Researcher: The target is a HIRAN domain-containing protein from Bacteroidota, possibly just one domain of it. The site is a patch of strands and neighbouring loops, and the binder is a 63-residue minibinder with two helices.

The target sequence is: MGSSGSGNFSDYSGNKPSGGSGKSGGASDENKCEKAFTAMLEEIDRSSYYIKTKDVPKVGEEINISFDKRPIAISKEGLIIGYLPTKFNYIKMCLDDGYTYIGRVASSSSGLVAAVSIDVIPSY

The starting binder is: NNIRLEEIRQIFMRARGAYMGLVDRALRRGPGSVDPREFRDTRRWFLLASRAKLRFLRALAAQ

A model of the two together, with the target as the first chain:
């Protein structure tokens, strides 16, 4: 093993810079990592943001994307707003590959049922 | 691909609408009616959305 232990010395990244080394996982996953998307957040009424503020974020608020067992949307103050649907679980692999994402609240309401949708764009 | 293109188009249109809304407010009510940080952040978001749309179109053409 290399002296760094986590090293870039490893040929494991596949003789090519990050990118497909197989048909099903390579180009398709890379294309997904570069895709912008819109997501309806889940579990908003149990989130740290909702519990602390008694509200949902306003349209236009900046959102960060992270992963903790599931992809999560985090306010610029660091509070979890909600979870992304499981179809976005691929985001973990993208984050591990060095992609980053920024989001913006596209719509929100706090009536009887809290609802938030976000637009998400890769920022690199 | 058509569904994915429409999704990025909608993100772009929302970003453009937000930016142009601030420009319109500044023109109608004067530049002091728009928070400079909000303007900067909204413009940046619009530019990022524009780049994302372009990158998607280039990736589609290469596939």
């Amino acid at each position: 093993m290399g002296s760094s232990g986590s090293g870039n010395f490893s040929d494991y990244s596949g003789n090519k810079p990050s990118g497909g080394s197989g048909k099903s996982g390579g180009a398709s996953d890379e294309n997904k990592c570069e895709k912008a998307f819109t997501a309806m957040l889940e579990e908003i009424d149990r989130s740290s943001y909702y519990i602390k503020t008694k509200d949902v974020p306003k349209v236009g608020e900046e959102i960060n994307i992270s992963f903790d067992k599931r992809p999560i949307a985090i306010s610029k103050e660091g509070l979890i707003i909600g979870y992304l649907p499981t179809k976005f679980n691929y985001i973990k692999m993208c984050l591990d590959d060095g992609y980053t994402y920024i989001g913006r609240v596209a719509s929100s309401s706090s009536g009887l049922v809290a609802a938030v949708s976000i637009d998400v764009i890769p920022s690199y | 691909n058509n569904i994915r293109l429409e999704e990025i188009r909608q993100i772009f249109m929302r970003a453009r609408g937000a930016y142009m809304g601030l420009v319109d407010r500044a023109l109608r009510r004067g530049p002091g009616s728009v928070d400079p940080r909000e303007f900067r952040d909204t413009r940046r978001w619009f530019l990022l959305a524009s780049r994302a749309k372009l990158r998607f179109l280039r990736a589609l053409a290469a596939q």

How do they meet?

Modeller: The structures and all effects on binding are computed predictions, not measurements. On binder helix 1, I11 rests against target A36, F37, D119 and I121, while R14 reaches target T38, A106 and D119. On helix 2, W45 lies across target I102, G103, R104, D119 and I121. Binder R4, E7, L48 and R55 add further contacts.

Researcher: What does R14->K do in the binder?

Modeller: Predicted affinity is lower. Lysine keeps the salt bridge to target D119 but loses the hydrogen bond to T38 and the packing against A106, and binder E7 and L48 lose contacts too. New contacts from binder I8 and T42 apparently do not compensate. Arginine's broad guanidinium group can probably span two partners where lysine's amine serves one.

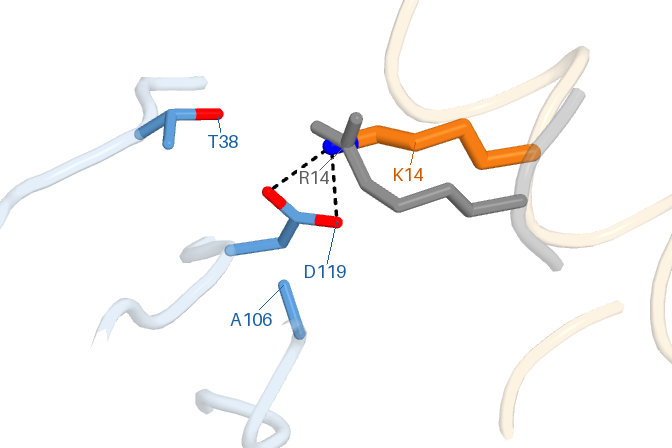
Binder R14->K beside target T38, A106 and D119, with the old side chain gray, the new one orange and target residues blue. Only one of the repeated predictions is pictured each time, with dashes for its possible hydrogen bonds; the text counts only contacts that most of the models share.

Researcher: And R4->D/I11->W/L48->I?

Modeller: This candidate has far lower predicted affinity than the start, with no reliable placement on the target. Originally R4 lies against target K35, I11 sits among A36, F37, D119 and I121, and L48 meets I121. Tryptophan may be too bulky at position 11, but the three effects cannot be separated.

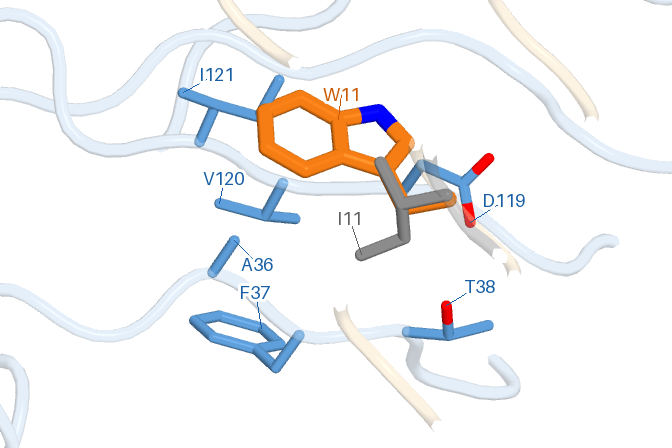
Binder I11->W overlaid on the earlier pose, near target A36, F37, D119 and I121.

Researcher: What about W45->K?

Modeller: Predicted affinity falls a long way, and the binding pose becomes uncertain. Tryptophan's flat ring system covers the target strands around I102, G103 and I121. A thin, charged lysine is probably a poor match for that largely nonpolar surface.

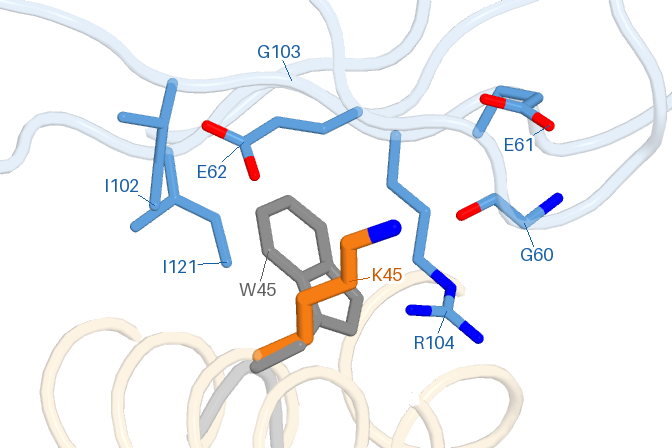
Binder W45->K overlaid on the earlier pose, near target I102, G103, R104 and I121.

Researcher: How does E7->P/T42->D/R51->K fare?

Modeller: Much lower in predicted affinity, without a dependable pose. E7 had packed against target F37 and hydrogen-bonded to the T38 backbone. On helix 2, T42 only grazed target R104, and R51 grazed S123 and Y124. This candidate alone cannot show which substitution does the harm.

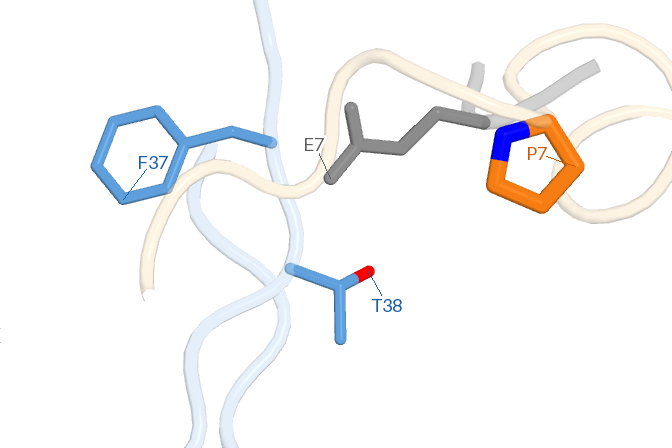
Binder E7->P overlaid on the earlier pose, beside target F37 and T38.

Researcher: What happens with W45->L?

Modeller: Predicted affinity is far lower, and no clear pose emerges. Leucine is hydrophobic, but too small to cover target I102, G103, R104, D119 and I121 as tryptophan does. Together with the lysine result, this suggests that the position needs a broad, flat side chain.

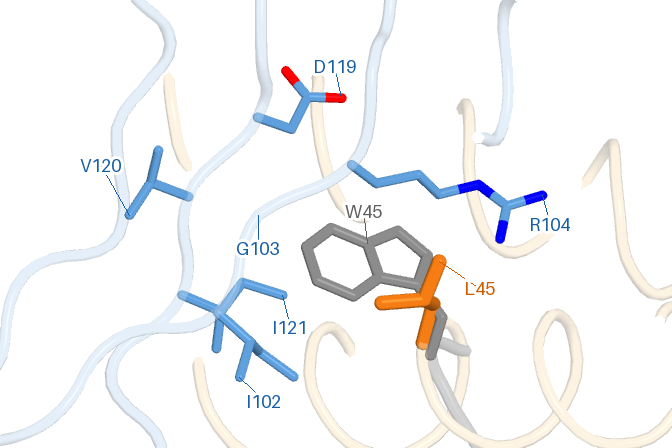
Binder W45->L overlaid on the earlier pose, near target I102, G103, R104, D119 and I121.

Researcher: And A18->K, on helix 1?

Modeller: It gives far lower predicted affinity. Alanine just brushes target R104, and lysine brushes V59 and R104. Elsewhere, binder E7, I8 and D41 gain contacts while R14, L48 and R55 lose some. A long, positive side chain beside target R104 may be unfavorable, though the contacts do not explain so large a drop.

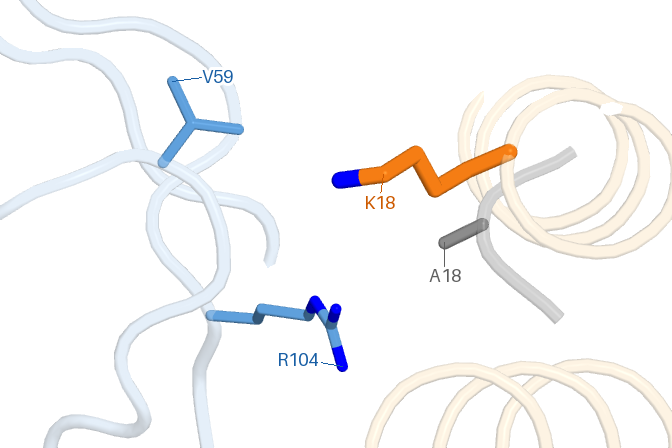
Binder A18->K beside target V59 and R104.

Researcher: What comes of I3->P/E7->P/R44->L?

Modeller: Predicted affinity is higher, so this replaces the start as the best design so far. Neither P3 nor L44 holds a steady target contact, and P7 gives up glutamate's hydrogen bond, only skimming target A36 and F37. The gains lie elsewhere: binder I8 meets target A36, T42 hydrogen-bonds to target R104, and A52 meets target I121, while binder R4, R14 and L48 lose some packing. The prolines may reshape the beginning of helix 1 and alter how the binder sits, but no single substitution can take the credit.

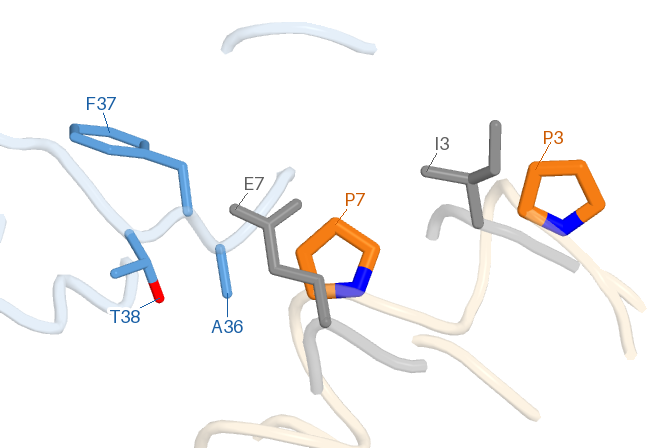
Binder E7->P and I3->P, with target A36, F37 and T38.

Researcher: With those three carried forward, what does T42->D do?

Modeller: It leaves predicted affinity far lower and the pose unresolved. Threonine had hydrogen-bonded to target R104. Aspartate might seem a natural partner for arginine, but opposite charges also need suitable geometry. Its carboxylate may fit poorly here or be costly to strip of water.

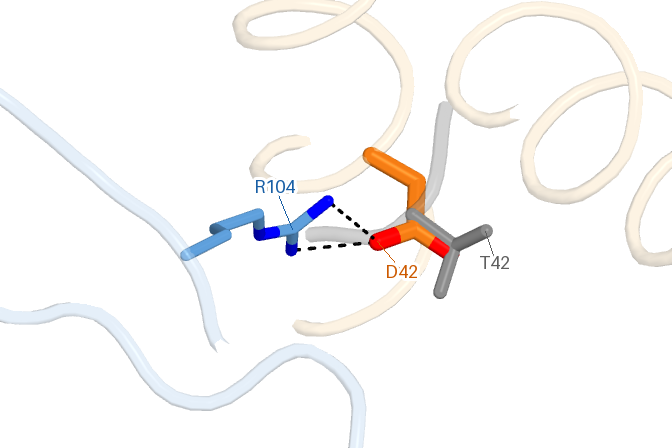
Binder T42->D beside target R104.

Researcher: How about P7->R/R14->A/R51->K?

Modeller: Predicted affinity drops steeply, with no trustworthy pose. Alanine cannot supply R14's hydrogen bond to target T38 or its salt bridge to D119. That is a plausible contributor, although losing P7 could also change the shape of helix 1. R51 had no steady contact to lose.

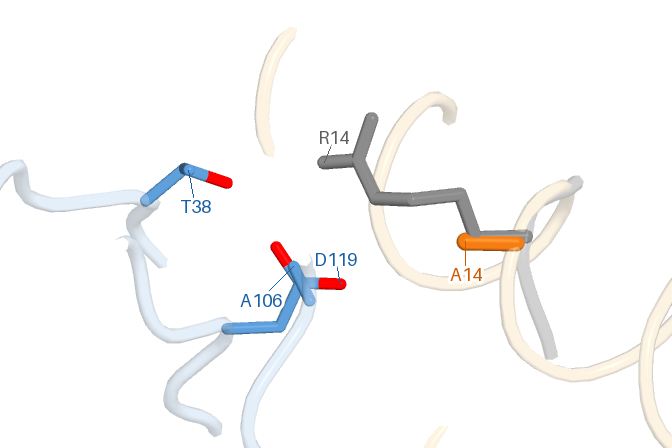
Binder R14->A overlaid on the earlier pose, near target T38, A106 and D119.

Researcher: And R14->K on the best design so far?

Modeller: Lower predicted affinity, as in the starting binder. The salt bridge to target D119 survives, the hydrogen bond to T38 disappears, and this time the binder shifts on the target. Both backgrounds suggest that positive charge is only part of arginine's contribution.

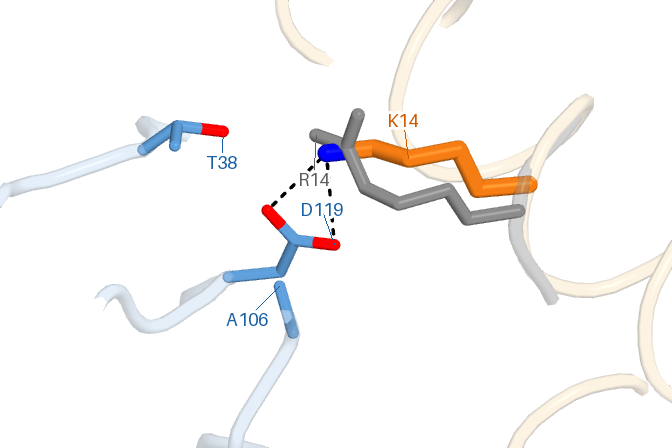
Binder R14->K beside target T38, A106 and D119.

Researcher: What does I11->Y give?

Modeller: A far lower predicted affinity, and the binder cannot be placed with confidence. Isoleucine fits against target A36, F37, D119 and I121, where tyrosine's long ring probably lacks room. This agrees with the earlier tryptophan-containing candidate, and here the substitution stands alone.

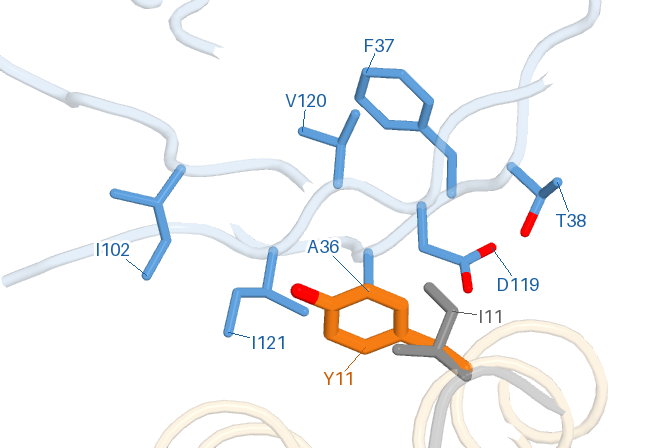
Binder I11->Y overlaid on the earlier pose, near target A36, F37, D119 and I121.

Researcher: What about D24->R/T42->D/A59->K?

Modeller: Predicted affinity is much lower, with no settled pose. Neither D24 nor A59 had a steady target contact, whereas T42 hydrogen-bonded to target R104. Since T42->D causes a large drop by itself, it could account for this one, leaving the other two substitutions hard to judge.

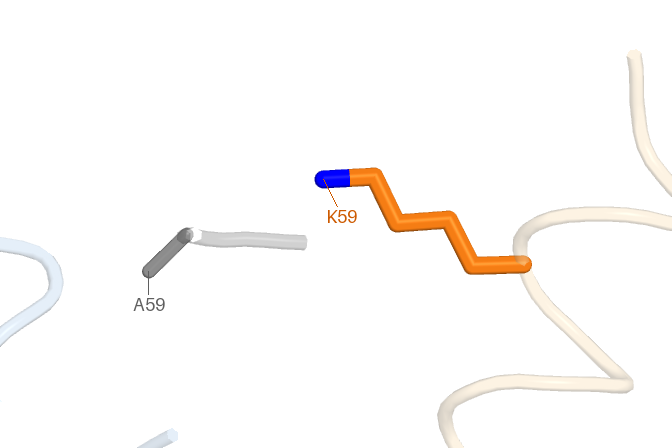
Binder A59->K overlaid on the earlier pose, with no target residue close enough to draw.

Researcher: How does F56->E fare?

Modeller: Predicted affinity is higher, and E56 joins the best design so far. Phenylalanine, late in helix 2, made only glancing contact with target K35. Glutamate lies against K35 and hydrogen-bonds to the A36 backbone, and binder Q63 gains a hydrogen bond to the target D29 backbone. A flexible, negative hydrogen-bond acceptor seems to suit this lysine-bearing loop, though no salt bridge to K35 appears.

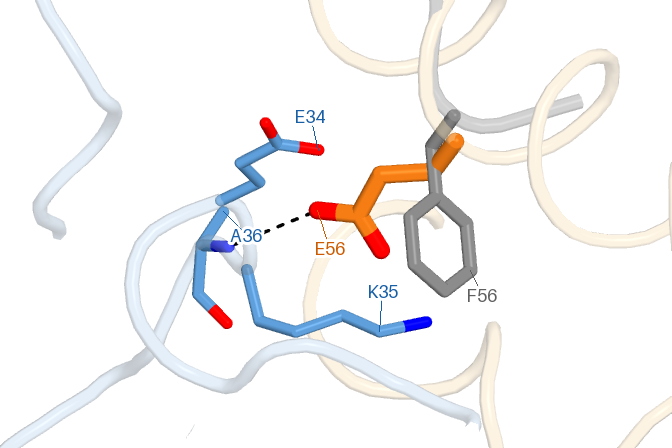
Binder F56->E beside target E34, K35 and A36.

Researcher: And its neighbour, R55->L?

Modeller: Predicted affinity is about the same, so R55 stays. In this background arginine simply packs against target Y124, and leucine does likewise, although binder Q63 loses its hydrogen bond. Nonpolar contact with the tyrosine appears to matter more than charge here.

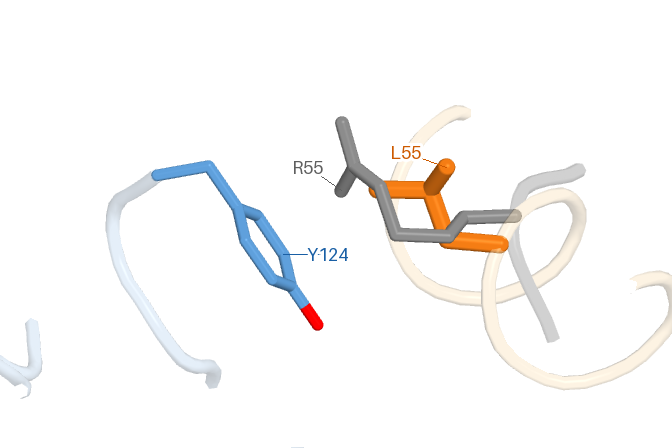
Binder R55->L beside target Y124.

Researcher: What happens with R4->H/R51->K/E56->Y?

Modeller: This candidate is far lower in predicted affinity and has no reliable pose. In the best design so far, R4 forms a salt bridge with target E30 despite lying near the positive K35, E56 engages target K35 and A36, and R51 scarcely reaches target Y124. A shorter, mostly neutral histidine and a bulky tyrosine could both disrupt the loop contacts, but their effects are not isolated.

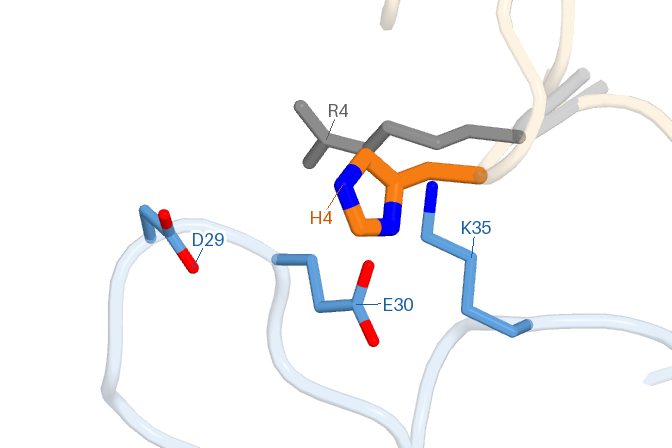
Binder R4->H overlaid on the earlier pose, near target D29, E30 and K35.

Researcher: What does R14->M do?

Modeller: It lowers predicted affinity. Methionine is long but uncharged, and it keeps neither the hydrogen bond to target T38 nor the salt bridge to D119. Binder R4 gains contacts with target D29 and K35, and I11 trades target A36 for T38, but these apparently cannot replace arginine's polar interactions.

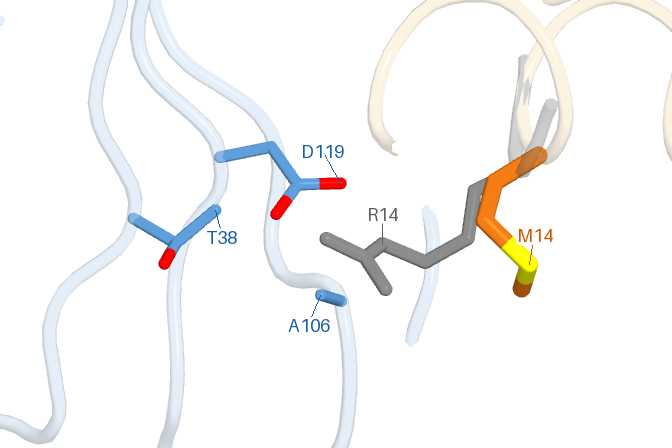
Binder R14->M beside target T38, A106 and D119.

Researcher: And A18->L?

Modeller: Predicted affinity is far lower, and the pose is uncertain. Alanine had only a faint contact with target R104. Since both charged lysine and nonpolar leucine fare poorly, limited room is a likelier explanation than charge alone.

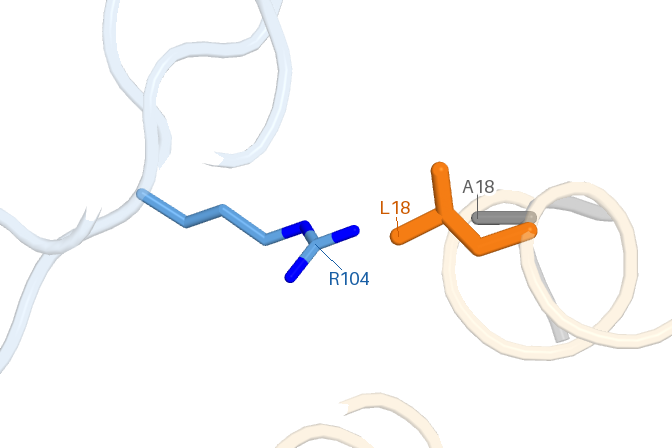
Binder A18->L overlaid on the earlier pose, beside target R104.

Researcher: Which candidate ranks best overall?

Modeller: The one carrying I3->P/E7->P/R44->L/F56->E. Its predicted affinity is far higher than that of the start, and its interface is modelled with confidence.

Its sequence is: NNPRLEPIRQIFMRARGAYMGLVDRALRRGPGSVDPREFRDTRLWFLLASRAKLRELRALAAQ

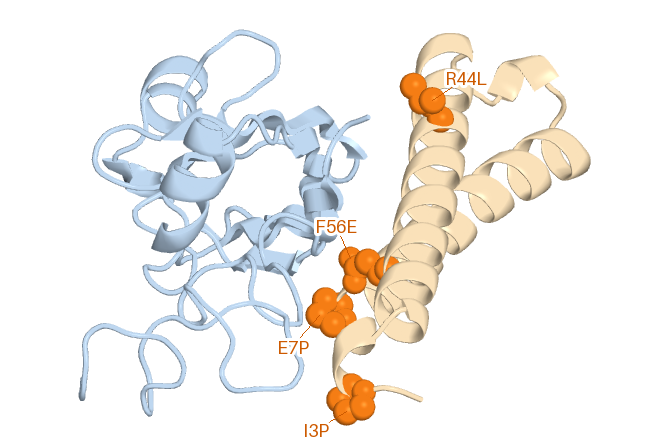
The whole final complex, with the target pale blue, the binder pale orange and side chains that differ from the start as orange spheres.

Researcher: So what does this target want from a binder?

Modeller: The predictions favor a closely fitted nonpolar centre: a broad tryptophan at binder position 45 over target I102, G103 and I121, and a compact isoleucine at 11 against target A36, F37 and I121. Binder I8 and A52 extend that packing.

Around it, they favor specific polar partners: arginine at 14 for target T38 and D119, threonine at 42 for target R104, and glutamate at 56 for target K35 and the A36 backbone. Binder R4 and Q63 also reach target E30 and D29, though neither is varied alone. Position 55 accepts arginine or leucine against target Y124, and binder P3, P7 and L44 are supported only as a set.

The changes to avoid, according to the predictions, are large aromatics at 11, bulkier replacements for alanine at 18, aspartate at 42, and giving up R14 or W45, even for a side chain of the same charge or a similarly hydrophobic one.